# A nanobody against a Bacillales N-acetyltransferase domain protein

Target, an N-acetyltransferase domain-containing protein from Bacillales: MEYHFVTKLSESQIEQLEKMFQVEWWTKGREFGDIKMMIENSDTIIGCCDPSNNELIGFTRVLTDYVYKAFIFDVIVKEPYRGKNLGRVLIDFVLETPSLQKVKHFELYCLPEMVSFYKKWDFSEELGELTFMRKVRK

Starting nanobody (VHH): QVQLVEYGGGSVQAGGYLRLSCVASGSTSGIVYMGWYRQAPGKERELVASILQDGSTDYADSVKGRFTISRDNAKNTVYLQMNSLKPEDTAVYYCAAFSVSSDSRTYWGQGTQVTVSS

The site combined a target helix carrying Arg88, Val89, Asp92 and Phe93, the stretch from Glu96 to Ser99 beyond it, and the N-terminal segment from His4 to Thr7. The nanobody's CDR3 lay along the helix, CDR2 met the N-terminal segment, and CDR1 reached Phe5, Phe93, Glu96 and Pro98. Residues are numbered sequentially along each chain, not by an antibody convention.

All structures and binding outcomes here were computed, and none was measured. Each round altered the best design so far, called the reference, and was compared with it.

## CDR3 and the target helix

Round 1 changed the nanobody's Ser104 to Asp, and predicted affinity was lower. The serine had hydrogen-bonded to the target's Arg88 and Asp92, also packing against the latter. The variant could not be placed reliably. A carboxylate might suit Arg88, but it would probably repel Asp92 and could not donate a hydrogen bond to it.

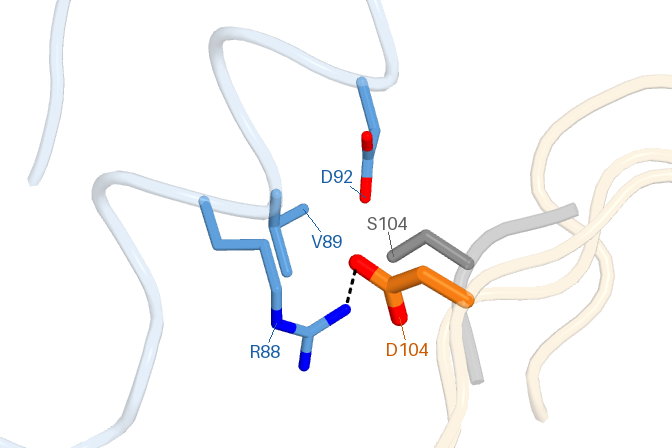
Ser104 to Asp beside Arg88, Val89 and Asp92, with the old side chain in gray, the new one in orange and target residues in blue. Each close-up shows one of several predicted models, with close polar atoms joined by dashes; a bond that most other predictions lack is treated as absent in the text.

In round 2, the nanobody's Ser104 to Met was predicted to bind more weakly, again with no dependable model of the complex. Methionine avoids the charge conflict but has no hydroxyl, which suggests that the bonds to the target's Arg88 and Asp92 were worth keeping.

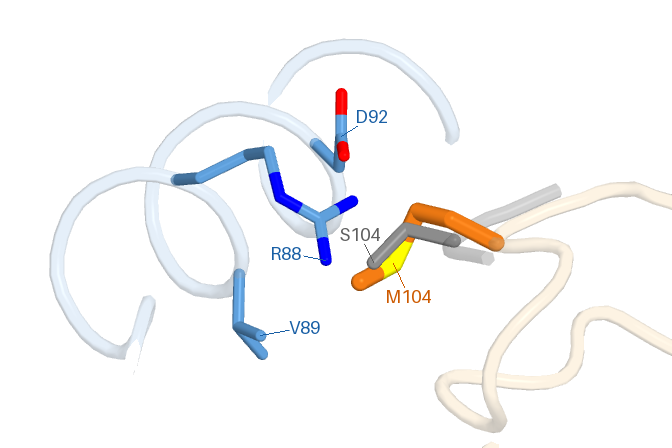
Ser104 to Met near the target's Arg88, Val89 and Asp92.

Round 3 combined Leu52 to Lys, Ser104 to Gly and Thr106 to His in the nanobody, and predicted binding was reduced. Leu52 had rested against the target's Thr7 and Phe93, Ser104 had bonded to the helix, and Thr106 had hydrogen-bonded to the target's Glu96. With all three altered and the binding geometry uncertain, no single substitution could be blamed. The starting design remained the reference.

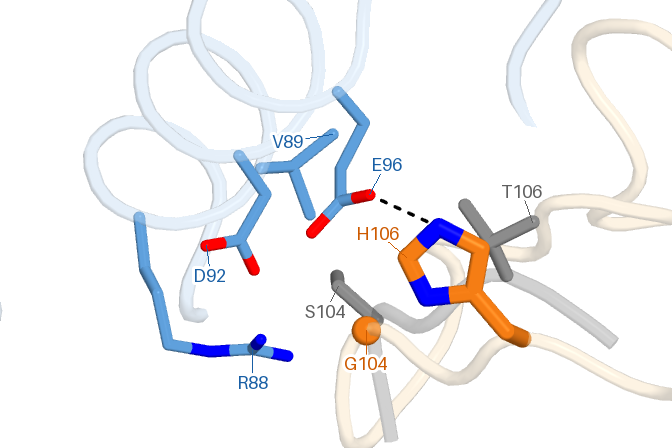
Ser104 to Gly and Thr106 to His, with the target's Arg88, Asp92 and Glu96.

## CDR2 and CDR1 around the N-terminal strand and Phe93

Changing the nanobody's Asp54 to Met in round 4 was expected to reduce affinity. This CDR2 aspartate had lain against the target's Val6 and hydrogen-bonded to the backbone of Thr7. No convincing arrangement emerged for the variant. Exposed backbone calls for a polar partner, and methionine was probably a poor substitute for the carboxylate.

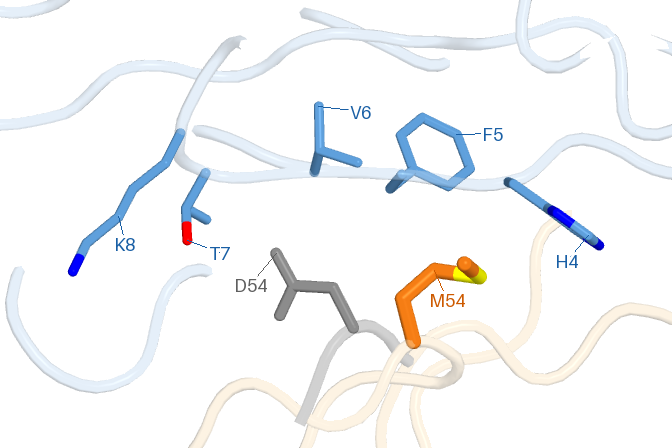
Asp54 to Met along the target's His4 to Lys8.

Round 5 introduced Leu52 to Met, Asp58 to Glu and Thr106 to Asn into the nanobody, leaving predicted binding essentially unchanged. Met52 covered the target's Thr7 and Phe93 as leucine had, and Asn106 preserved the hydrogen bond to its Glu96. Where Asp58 had only grazed the target's Ser99, the longer Glu58 bonded to both its side chain and backbone. These extra bonds brought the set no net advantage, and it was not kept.

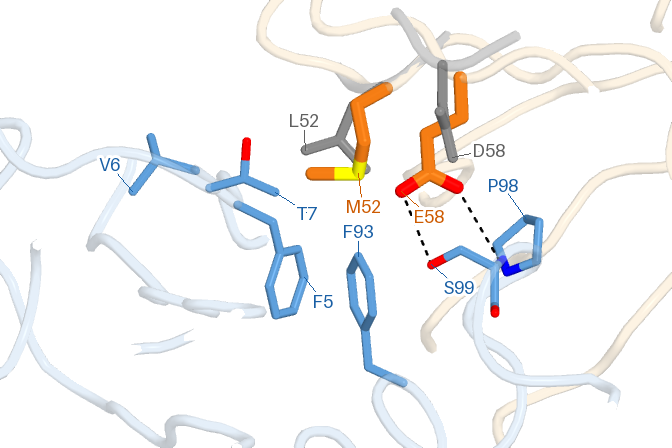
Leu52 to Met and Asp58 to Glu, with the target's Thr7, Phe93, Pro98 and Ser99.

With Tyr33 to Trp in CDR1, the round 6 nanobody was predicted to bind more tightly. Tyrosine had packed against the target's Glu96 and Pro98 and hydrogen-bonded to the Glu96 backbone. Tryptophan gave up the Glu96 contacts and instead spanned Phe93 and Pro98. Its broader ring plausibly covered this nonpolar patch well enough to outweigh the lost bond. This design became the reference.

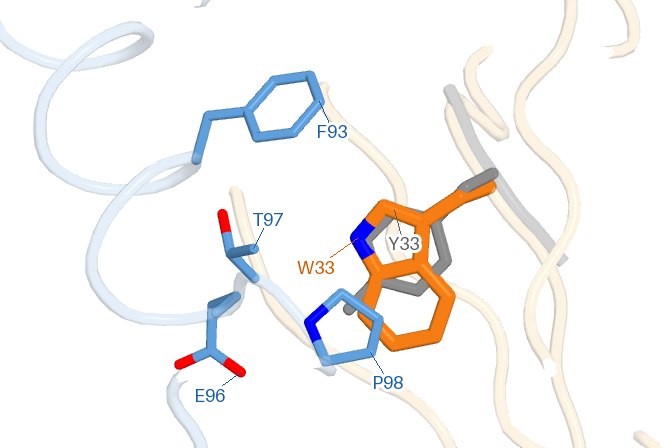
Tyr33 to Trp among the target's Phe93, Glu96, Thr97 and Pro98.

Round 7 took the nanobody's Leu52 to Glu, and predicted affinity was much lower. In the new reference, the leucine sat against the target's Val6. The variant's position on the target was unresolved, but burying a charge against a nonpolar side chain is costly. That reading fits the earlier sets, in which methionine here was tolerated and lysine accompanied a loss.

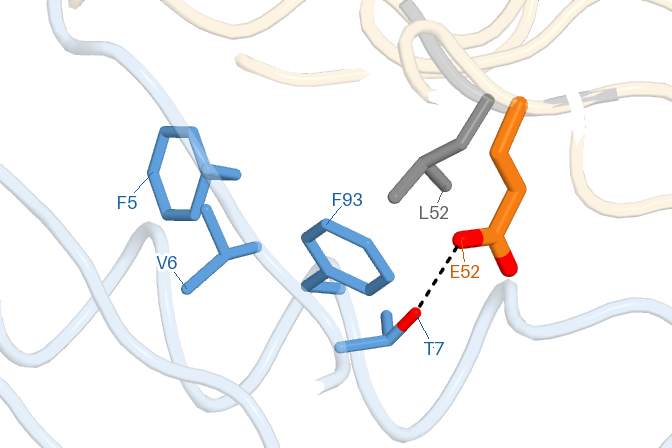
Leu52 to Glu near the target's Phe5, Val6, Thr7 and Phe93.

## CDR3 from Arg88 to Glu96

The nanobody's Ser104 to Arg, in round 8, was inferior by the score. Serine had still been bonding to the target's Arg88 and Asp92, whereas the arginine variant gave no trustworthy complex. Arginine could pair with Asp92 but would crowd Arg88 with like charge. Either charge at this position therefore seems to meet an unfavorable neighbor.

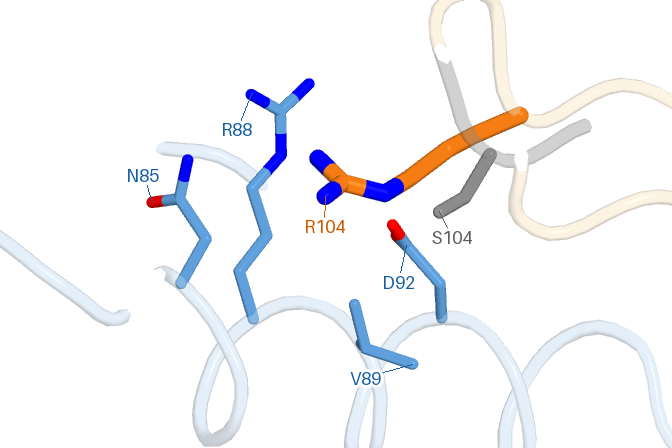
Ser104 to Arg beside the target's Asn85, Arg88, Val89 and Asp92.

Predicted binding was sharply reduced in round 9, which changed the nanobody's Thr106 to Phe. Threonine had hydrogen-bonded to the target's Glu96, and a phenyl ring cannot do so. Although the variant could not be positioned with confidence, a likely explanation is that it left the carboxylate facing a nonpolar group.

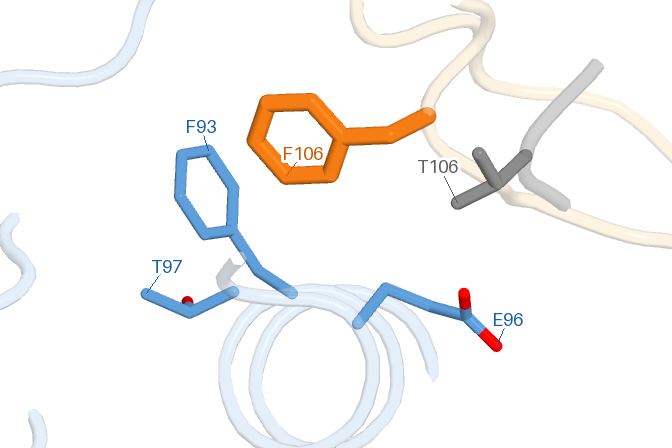
Thr106 to Phe with the target's Phe93, Glu96 and Thr97.

Round 10 made Trp33 to Val, Ser102 to Tyr and Ser104 to His together, and the nanobody was predicted to bind far more weakly. Trp33 had covered the target's Phe93 and Pro98, Ser102 had just brushed its Arg88, and Ser104 had bonded to Arg88 and Asp92. The new contacts could not be established. Shrinking the tryptophan is a reasonable suspect, though its effect was not separated from the others.

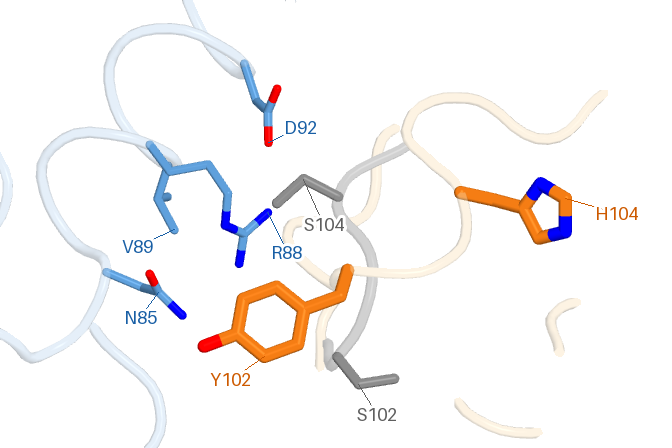
Ser104 to His and Ser102 to Tyr, overlaid on the earlier complex near the target's Asn85, Arg88 and Asp92.

Round 11 changed the nanobody's Thr106 to Lys, and predicted affinity was much higher. The hydrogen bond to the target's Glu96 became a salt bridge. Other nanobody residues gathered around the same glutamate: Tyr37 hydrogen-bonded to it, and Trp33 and Leu47 packed against it. Meanwhile, Trp33 left the target's Pro98, and Ser104 stopped packing against its Asp92. Pairing the charge probably allowed Glu96 to be enclosed favorably. The lysine was carried forward in the new reference.

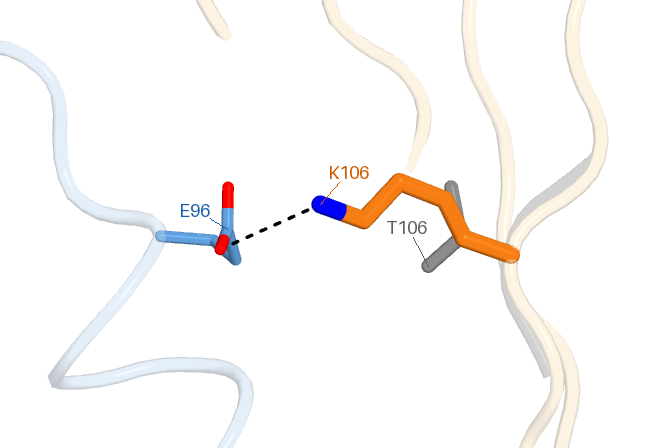
Thr106 to Lys at the target's Glu96, with the old binder overlaid on the new complex.

## The surface facing Pro98

In round 12, the nanobody's Ser50 to Tyr, Val100 to Pro and Asp103 to Glu were together expected to reduce affinity greatly. Tyr50 kept serine's contact with the target's Pro98 and added packing and a hydrogen bond at Ser99. Val100 had touched the target's Phe5, Leu86 and Val89, but proline reached only Val89. Glu103 lost aspartate's faint contact with the target's Asn85 and Arg88.

The nanobody also shifted, bringing its Arg105 near both the target's Asp92 and the like-charged Arg88. Its Trp33 moved off Phe93, and its Tyr37 and Leu47 released Glu96. These losses may explain the result, but cannot be assigned to one substitution.

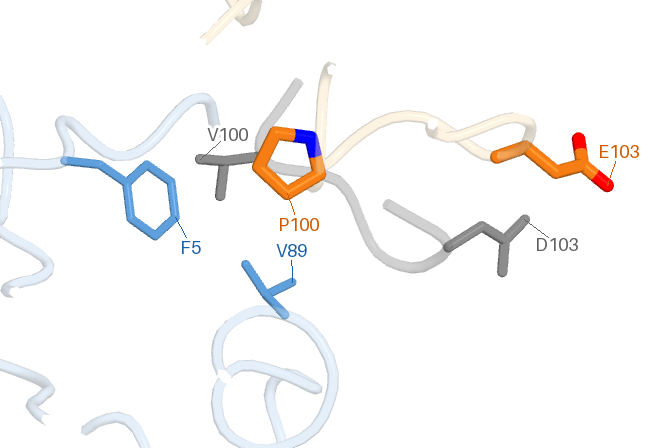
Val100 to Pro and Asp103 to Glu with the target's Phe5 and Val89, the old binder overlaid on the new complex.

The nanobody's Ser50 to Thr, alone in round 13, was far inferior by the score. Both residues packed against the target's Pro98, yet the added methyl group came with a shift of the whole binder. Its Trp33 traded the target's Phe93 and Glu96 for Pro98, and its Tyr37 lost the bond to Glu96. Small gains elsewhere did not compensate. Position 50 apparently had little room to spare.

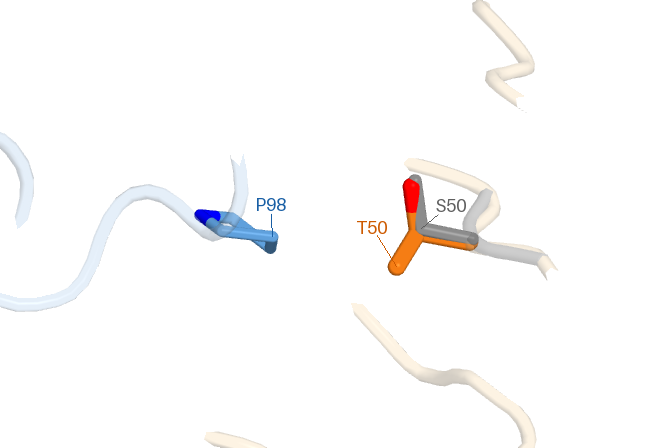
Ser50 to Thr against the target's Pro98, with the old binder overlaid on the new complex.

## The helix face and the center of the interface

Round 14 brought Val32 to Met, Ser102 to Gln and Ser104 to Tyr into the nanobody, and predicted binding was improved. Met32 retained valine's contacts with the target's Phe5 and Phe93. Gln102 had no stable partner, giving up a backbone hydrogen bond to the target's Asn85. Ser104 had by now been packing only against the target's Arg88, whereas Tyr104 lay across Arg88, Val89 and Asp92 and hydrogen-bonded to Asp92.

Elsewhere, the nanobody's Ser29 gained a bond to the target's Glu2, its Asp61 lost a salt bridge to Lys102, and its Val100 left Phe5 and Val89. All three substitutions entered the reference, with their individual contributions unresolved.

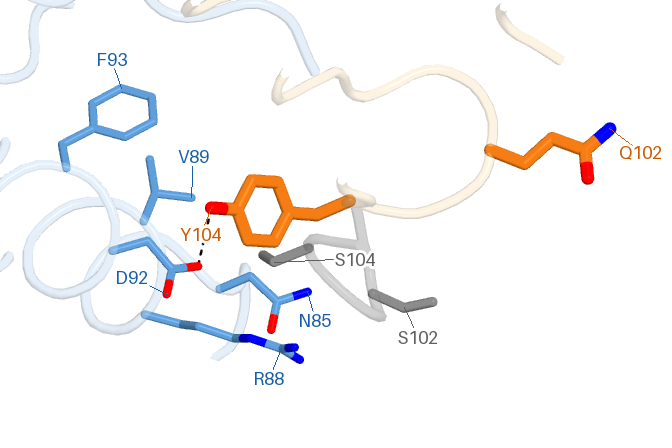
Ser104 to Tyr and Ser102 to Gln along the target's Asn85, Arg88, Val89 and Asp92.

Round 15 returned the nanobody's Tyr104 to Ser, and predicted affinity fell steeply. Serine hydrogen-bonded to the target's Arg88 and Asp92 but did not cover Val89. The binder shifted, and its Trp33, Tyr37 and Leu47 lost contacts with the target's Glu96. This isolated tyrosine as important in this background, so it stayed. The position seems to favor an uncharged hydroxyl for Asp92, with a ring adding useful packing along the helix.

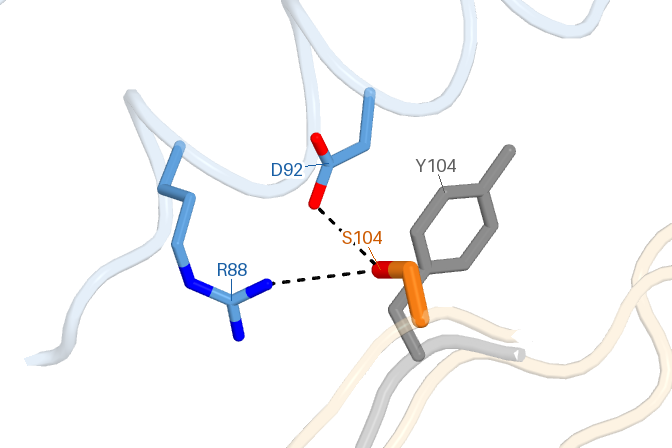
Tyr104 to Ser at the target's Arg88 and Asp92, with the old binder overlaid on the new complex.

In round 16, the nanobody's Ser50 to Arg was predicted to bind much more weakly. Serine had fitted against the target's Pro98, while the variant yielded no reliable placement. As with threonine and the tyrosine-containing set, a larger side chain probably overfilled this spot.

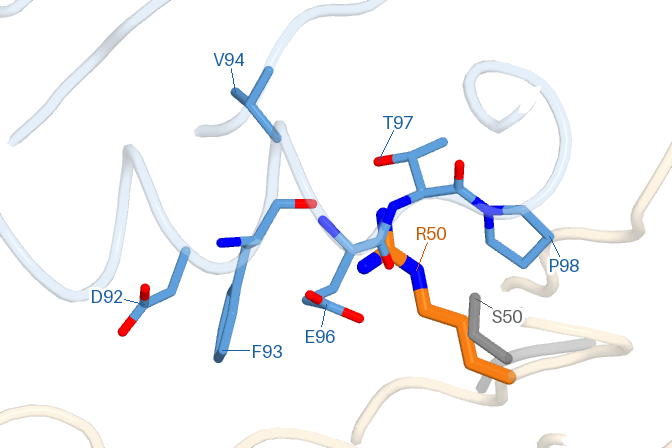
Ser50 to Arg overlaid on the earlier complex, near the target's Phe93, Glu96 and Pro98.

## What the target wants

The best design came from round 14, carrying Met32, Trp33, Gln102, Tyr104 and Lys106. Its complex was modelled confidently, and it was predicted to bind far more tightly than the starting nanobody.

Its sequence: QVQLVEYGGGSVQAGGYLRLSCVASGSTSGIMWMGWYRQAPGKERELVASILQDGSTDYADSVKGRFTISRDNAKNTVYLQMNSLKPEDTAVYYCAAFSVSQDYRKYWGQGTQVTVSS

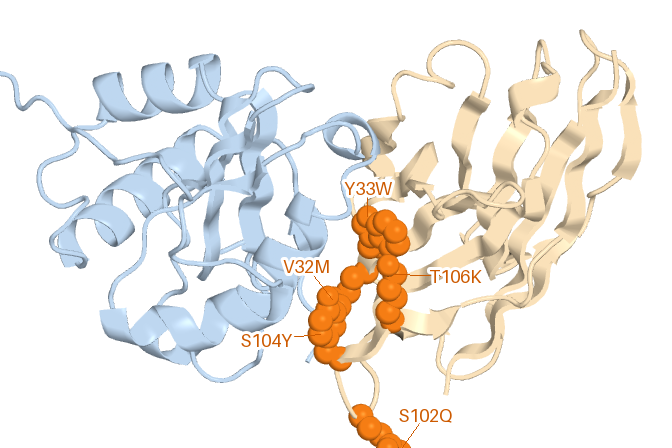
The whole final complex, with the target in pale blue, the binder in pale orange and side chains that differ from the start as orange spheres.

The predictions favor a binder that surrounds the target's Glu96, with lysine at 106 pairing its charge, Tyr37 donating a hydrogen bond, and Trp33, Leu47 and Phe98 packing around it. They favor a broad aromatic at binder position 33 against the target's Phe93, and tyrosine at 104 to cover the helix and bond to Asp92. In CDR2, they favor a small serine at 50 against the target's Pro98, a hydrophobic residue at 52, and aspartate at 54 for the target's Thr7 backbone. Separate benefits from the binder's Met32 and Gln102 were not shown.

The predictions argue against enlarging binder position 50, placing a charge at 52 or 104, or replacing the polar groups at 54, 104 and 106 with purely nonpolar ones. New local contacts were not enough when the binder shifted and lost its modelled hold on the target's Glu96.